# Substitutions in a nanobody against an alligator NLRP3-like protein

The starting design is a 121-residue nanobody modelled against a sequence from NACHT, LRR and PYD domains-containing protein 3-like isoform X4 of Alligator mississippiensis. All structures and binding outcomes here are computed, not measured.

Target: MSMDRRCADLESSLKHLGKAELKEFKVKLNKYKPQGGFQPVLWSELESADTLDIVRVLRGHFVEPYALQVAADIMALINKKDLESTLRQAHDLISIEAVQLR

Starting nanobody: QVQLVESGGGLVQAGGSLRLSCAASGFDLRKAYVWWYRQAPGKEREWVAAIAWGSGYTWYADSVKGRFTISRDNAKNTVYLQMNSLKPEDTAVYYCNVTPYGGYGEGDSYWGQGTQVTVSA

The predicted pose of the binder on its target:
Amino acid sequence: MSMDRRCADLESSLKHLGKAELKEFKVKLNKYKPQGGFQPVLWSELESADTLDIVRVLRGHFVEPYALQVAADIMALINKKDLESTLRQAHDLISIEAVQLR
Amino acid sequence: QVQLVESGGGLVQAGGSLRLSCAASGFDLRKAYVWWYRQAPGKEREWVAAIAWGSGYTWYADSVKGRFTISRDNAKNTVYLQMNSLKPEDTAVYYCNVTPYGGYGEGDSYWGQGTQVTVSA
Repeated sequence: MSMDRRCADLESSLKHLGKAELKEFKVKLNKYKPQGGFQPVLWSELESADTLDIVRVLRGHFVEPYALQVAADIMALINKKDLESTLRQAHDLISIEAVQLR
Repeated sequence: QVQLVESGGGLVQAGGSLRLSCAASGFDLRKAYVWWYRQAPGKEREWVAAIAWGSGYTWYADSVKGRFTISRDNAKNTVYLQMNSLKPEDTAVYYCNVTPYGGYGEGDSYWGQGTQVTVSA
């Protein structure tokens, strides 16, 4: 599985957020209650984070494809439906690629 | 009305195997994350295994990796947890959890009633 395409999808989606929207994304990510044995993301990890930092936090905190699911959930919570759709489509491609590569 | 029924639990000696089932009605499991959790007496519930919606990516807690395998049978709308090389510390009530596609974490999820697994020394 190639991580480069999924990293670009996360990064490009986050770059579409203005400063206020990015702050809202961070607030929602800090309050997000993940499943699957993952710990919540601490505000100290997010407070001074730029978009690339947030990509690294998501990928370091969660496994793929769950990082994409979390990001998409947060885009929905901040009313960014077009960005949510992009990330859920990237999630779909991971599932399809995993089946095809087996 | 989503209903989840776990089955397959029981008593087994250390080193043995069991297969747990989580059968769903009222929802298509291809459109949900399915998680297995377990809770031992006096302990907090802990996550064990997950399968992503669709034909799905799988992943596991470190304590069960290499011994447990999660899988899905789409025709039966059922997720399985194959548990091999069982240890006494695997003794717990096992729960399946279903988080639908587009849901937002544990709050938008459904739980089964649980099935007891007991592993004797």

Numbering runs sequentially along each chain, without an antibody scheme. Residues belong to the nanobody unless marked as the target's.

Trp35, Tyr37, Trp47, Asn97, Thr99 and Glu106 gather around the target's Gln35–Gly37 loop. Tyr33 lies against target Tyr66, Gln69 and His91, while Tyr57 and Trp59 cover target Phe38, Val63, Pro65 and Tyr66. Along the target's helices, Trp53 meets target His91 and Asp92, Ser55 meets target Val99, and Tyr101 and Tyr104 reach target Arg88 and Asp73. Each mutant is built on the best design so far, called the reference, and compared with it.

1. Q: Where does the Trp59Met, Tyr101Asn, Gly105Leu mutant stand relative to the reference? A: Behind it in predicted binding, so the starting design stays. In that design, Trp59 covers target Phe38, Val63 and Tyr66, Tyr101 leans on target Arg88, and Gly105 only grazes the surface. The mutant cannot be placed reliably. Losing two aromatic rings may cost packing, but no single substitution can be blamed.

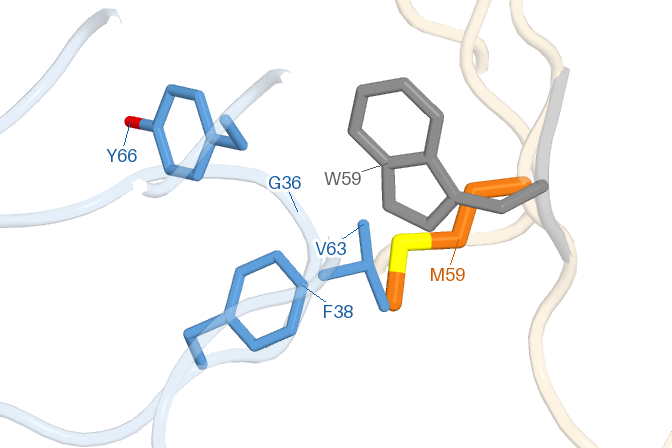
Trp59Met overlaid on the reference pose, with the old side chain gray, the new one orange, and target Gly36, Phe38, Val63 and Tyr66 blue. In every panel, a dashed line is a polar contact in that particular model; the discussion ignores those that don't recur across predictions.

2. Q: How does the Thr99Asp mutant bind compared with the reference? A: It is predicted to bind more weakly and is dropped. Thr99 hydrogen-bonds to target Gln35, as do Trp35 and Asn97. The mutant's pose is uncertain, but a charged carboxylate, which cannot donate a hydrogen bond as threonine can, may suit this neutral cluster poorly.

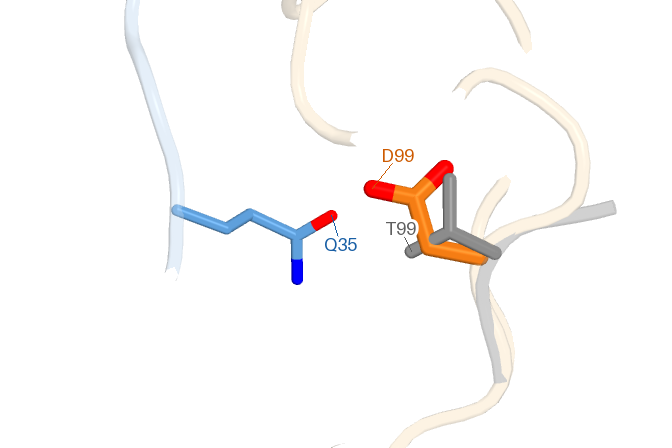
Thr99Asp overlaid on the reference pose beside target Gln35.

3. Q: Where does the Tyr33Arg, Asn97Ser, Tyr104Glu mutant land? A: Below the reference in the prediction, so it is set aside. Tyr33 supplies ring packing and a hydrogen bond to target His91, Asn97 bonds to target Gln35, and Tyr104 rests on target Asp73. No dependable pose emerges for the mutant. Any of these contacts could suffer, and glutamate might repel the target's aspartate.

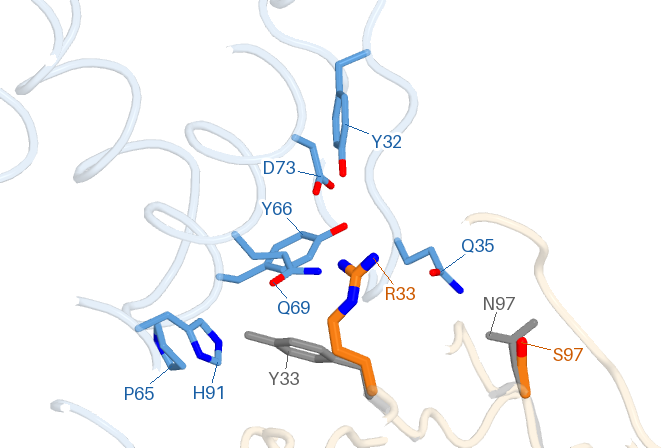
Tyr33Arg and Asn97Ser overlaid on the reference pose near target Gln35, Tyr66, Gln69 and His91.

4. Q: How does Thr58Tyr alter recognition of the target? A: Predicted recognition improves, and this mutant becomes the reference. Neither residue at this CDR2 position holds a steady contact, but the pose shifts. Ser55 gains a backbone-to-backbone hydrogen bond with target Ser95, and Tyr101 settles against target His91 and Ser95. Trp53 leaves target His91 and Asp92, and Trp59 leaves target Tyr66. The benefit appears to be indirect.

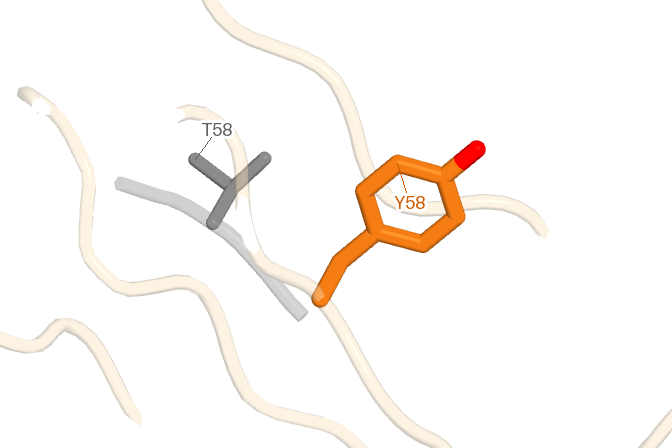
Thr58Tyr, with no target residue near enough to draw.

5. Q: Where does the Trp53Tyr, Tyr101Arg, Gly102Gln mutant stand? A: Ahead of the reference in predicted binding, and all three substitutions carry forward. The pose shifts again. Where Trp53 had no steady partner, Tyr53 hydrogen-bonds to target Gln69 and packs against it and target His91. Position 101 trades packing on target His91, Ser95 and Ile96 for a salt bridge to target Asp92, packing on target Arg88, and backbone hydrogen bonds with target Gln69 and Arg88. Gln102 loses glycine's backbone bond to target Gln69 and only brushes the surface. The new polar pairings plausibly help, though their effects are not separated.

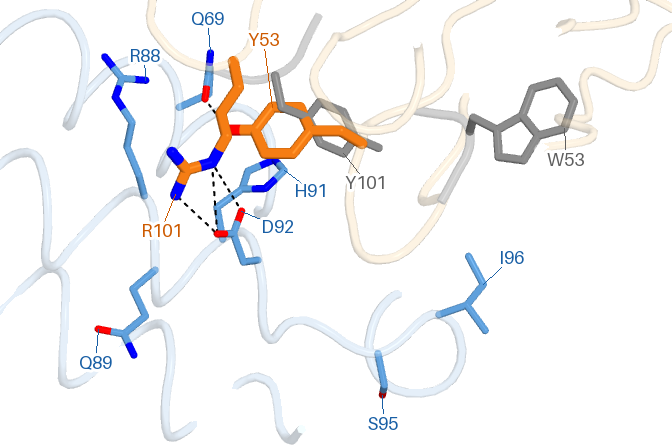
Tyr101Arg and Trp53Tyr among target Gln69, Arg88, His91 and Asp92.

6. Q: How does the Gly105Ser mutant bind compared with the reference? A: It is predicted to bind more tightly and becomes the new reference. Neither residue at this CDR3 position steadily touches the target. Elsewhere, Tyr37 gains a hydrogen bond to target Gln35 as Glu106 loses contact there, and Tyr57 and Tyr58 reach target Gln100. Serine may restrict the loop's flexibility, but no direct contact explains the gain.

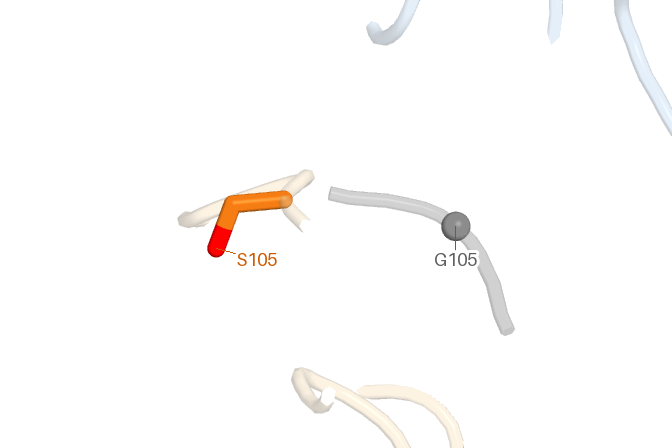
Gly105Ser, with the earlier nanobody overlaid on the new pose and no target residue near enough to draw.

7. Q: Where does the Tyr57Glu, Pro100Gly mutant land? A: Far below the reference in the prediction, so neither substitution stays. Tyr57 spans target Val63, Pro65, Val99 and Gln100, whereas glutamate keeps only the proline. Gly100 preserves the backbone hydrogen bond to target Gln69. A charge on a largely nonpolar patch is a likely cost, and a looser CDR3 could add to it.

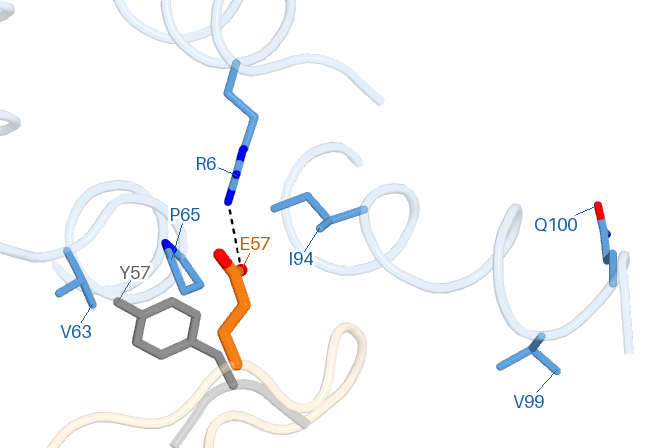
Tyr57Glu beside target Val63, Pro65, Val99 and Gln100.

8. Q: How do Tyr33Glu, Trp59Ser and Arg101Trp alter recognition? A: Predicted recognition worsens sharply, and the reference holds. Tyr33 and Trp59 provide hydrogen bonds and broad packing, around target Tyr66 and Gly36 respectively, while Arg101 pairs with target Asp92. The mutant has no trustworthy pose, perhaps because it gives up two aromatic anchors and a salt bridge at once.

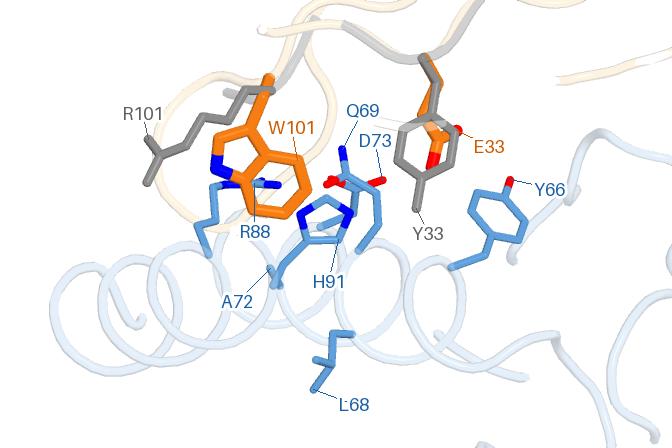
Arg101Trp and Tyr33Glu overlaid on the reference pose near target Tyr66, Gln69, Arg88 and His91.

9. Q: Where does the Tyr57Leu mutant stand? A: Behind the reference in predicted binding, so tyrosine stays. Leucine keeps target Val63, Pro65 and Val99 and adds target Ile96. However, positions 57 and 58 both stop packing against target Gln100, and Trp59 no longer packs against target Gly36. Hydrophobicity alone seems insufficient here, and tyrosine's flat shape or reach may matter.

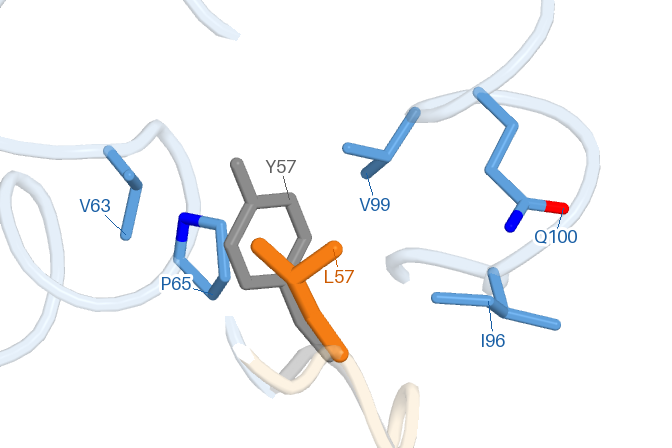
Tyr57Leu beside target Val63, Pro65, Ile96, Val99 and Gln100.

10. Q: How does the Tyr53Asn, Arg101Asp, Tyr104Asn mutant bind compared with the reference? A: It is predicted to bind much more weakly and is discarded. Asp101 puts a negative charge near target Asp92, where there was a salt bridge. Asn53 hydrogen-bonds to target His91 but loses tyrosine's packing there and its bond to target Gln69. Asn104 gives up contact with target Leu77. Repulsion probably contributes, alongside the lost packing.

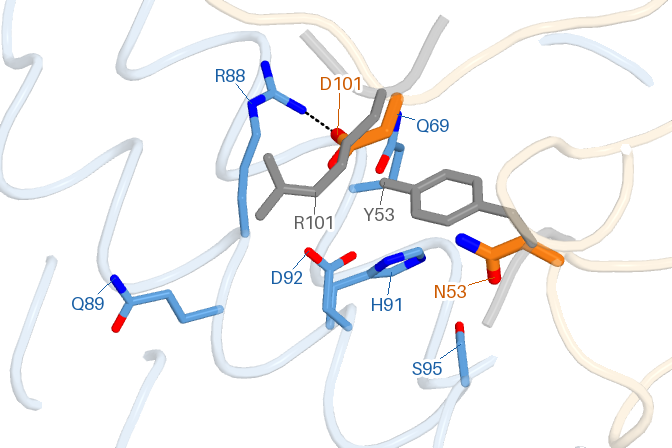
Arg101Asp and Tyr53Asn among target Gln69, Arg88, His91 and Asp92.

11. Q: Where does the Tyr53Trp, Tyr58Thr, Arg101Tyr mutant land? A: Far below the reference in the prediction, so these returns to the starting residues are dropped. Trp53 still engages target Gln69 and His91, and Tyr101 still lies against target Arg88. The salt bridge to target Asp92 disappears, however, as do the contacts of positions 57 and 58 with target Gln100. Those losses may outweigh the bulk regained.

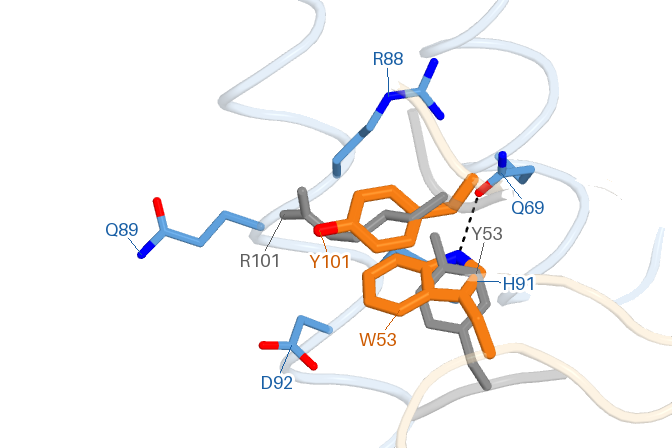
Tyr53Trp and Arg101Tyr among target Gln69, Arg88, His91 and Asp92.

12. Q: How does Tyr58Arg alter recognition? A: Predicted recognition is about unchanged, and the reference keeps tyrosine. Tyr58 packs against target Gln100 and makes a backbone hydrogen bond with it, while arginine finds no lasting partner. Ala52 picks up target Pro65, and Trp59 loses packing on target Gly36. Tyr58's direct contacts therefore look dispensable, or at least replaceable.

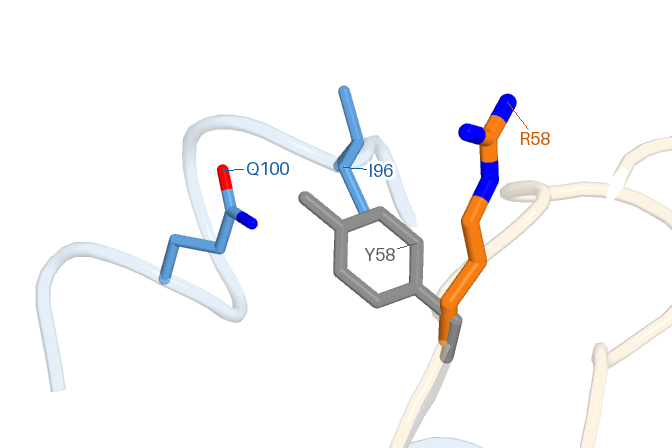
Tyr58Arg beside target Ile96 and Gln100.

13. Q: Where does the Tyr53Ser, Ser55Lys, Tyr58Gln mutant stand? A: Far behind the reference in predicted binding, and nothing carries forward. Ser53 loses the hydrogen bond to target Gln69 and scarcely reaches target His91. Position 55 moves from target Ile94 to target Ser95 and Ala98, Gln58 lets go of target Gln100, and Trp59 loses target Gly36. Serine may be too short for position 53, though the other substitutions could share the cost.

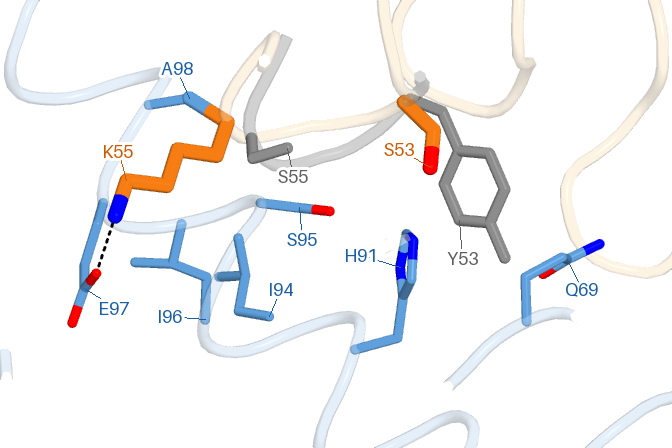
Ser55Lys and Tyr53Ser near target Gln69, His91, Ile94, Ser95 and Ala98.

14. Q: How does the Tyr57Trp mutant bind compared with the reference? A: It is predicted to bind much more weakly, so Tyr57 remains. The larger ring keeps target Pro65 but exchanges target Val63, Val99 and Gln100 for target Ile94 and Leu101. Despite some new contacts nearby, Ser55 loses target Ile94, and Trp59 loses its hydrogen bond and packing with target Gly36. Tryptophan seems too bulky to sit as tyrosine does.

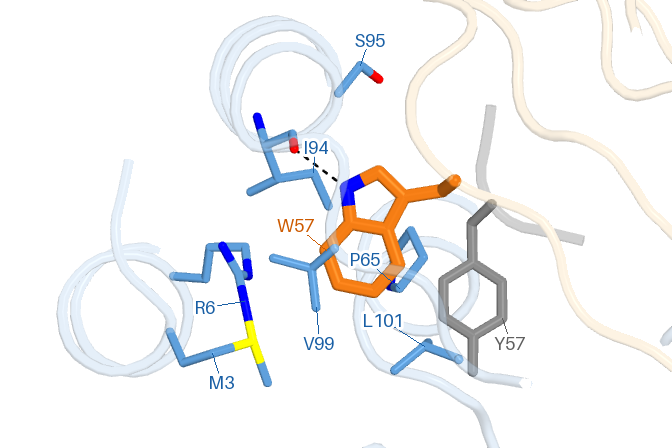
Tyr57Trp beside target Pro65, Ile94, Val99 and Leu101.

15. Q: Where does the Ser55Asn, Tyr57Met mutant land? A: Far below the reference in the prediction, and it is set aside. Asn55 keeps serine's contact with target Ile94, hydrogen-bonds to that residue's backbone and reaches target Ile96. Met57 retains only target Pro65 from tyrosine's patch, and Trp59 again loses target Gly36. The single substitutions at position 57 make methionine the likelier cause, without clearing asparagine.

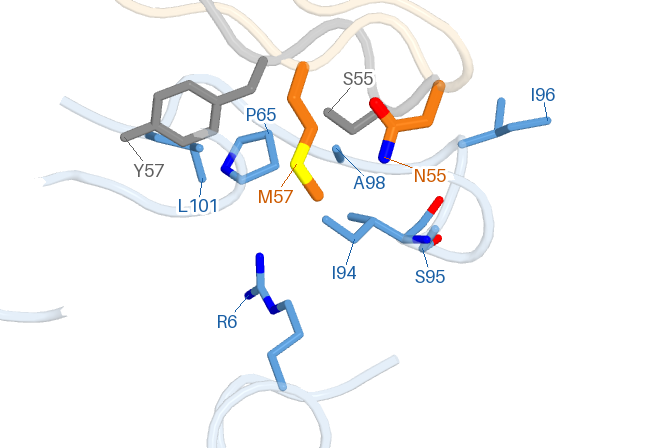
Tyr57Met and Ser55Asn near target Pro65, Ile94, Ser95 and Ile96.

16. Q: How do Gly103Leu and Ser109Val alter recognition? A: Predicted recognition improves, and both are kept. Neither original residue has a steady contact. Leu103 now rests against target Asp73 and Leu77, while Val109 only skims target Gln35. Tyr53 also gains packing on target Gln69, and Ser55 on target Ile96. Nonpolar contact between the two leucines is a plausible source of the gain, although neither substitution is tested alone.

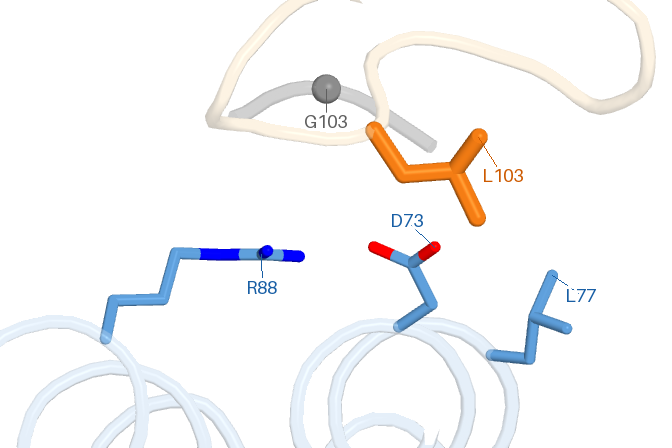
Gly103Leu beside target Asp73, Leu77 and Arg88.

The best design overall carries Trp53Tyr, Thr58Tyr, Tyr101Arg, Gly102Gln, Gly103Leu, Gly105Ser and Ser109Val. It is predicted to bind far better than the starting nanobody, with a confidently modelled interface.

Final nanobody: QVQLVESGGGLVQAGGSLRLSCAASGFDLRKAYVWWYRQAPGKEREWVAAIAYGSGYYWYADSVKGRFTISRDNAKNTVYLQMNSLKPEDTAVYYCNVTPRQLYSEGDVYWGQGTQVTVSA

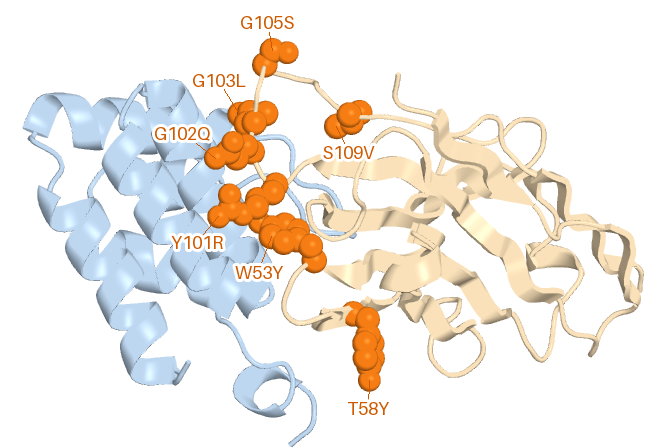
The final complex, with the target pale blue, the nanobody pale orange, and side chains that differ from the start as orange spheres.

For this target, the predictions favor an aromatic core with polar partners around it. Tyr33 and Tyr53 supply rings and hydrogen bonds around target Gln69 and His91, while Trp35, Trp47 and Trp59 cover the target's Gly36 loop. Trp35, Tyr37, Asn97 and Thr99 offer target Gln35 neutral hydrogen bonds. The clearest preference is tyrosine at position 57, over target Val63, Pro65, Val99 and Gln100, where both leucine and tryptophan fall short.

Combined substitutions suggest a positive side chain at position 101, facing target Asp92, and a nonpolar one at 103, facing target Leu77. Serine is favored over glycine at 105. At 58, tyrosine beats threonine, but arginine serves about as well. The predictions argue against aspartate at 99 and any of the tested replacements for Tyr57. With less certainty about individual causes, they also argue against stripping the rings from positions 33, 53 and 59 or placing a negative charge beside target Asp92.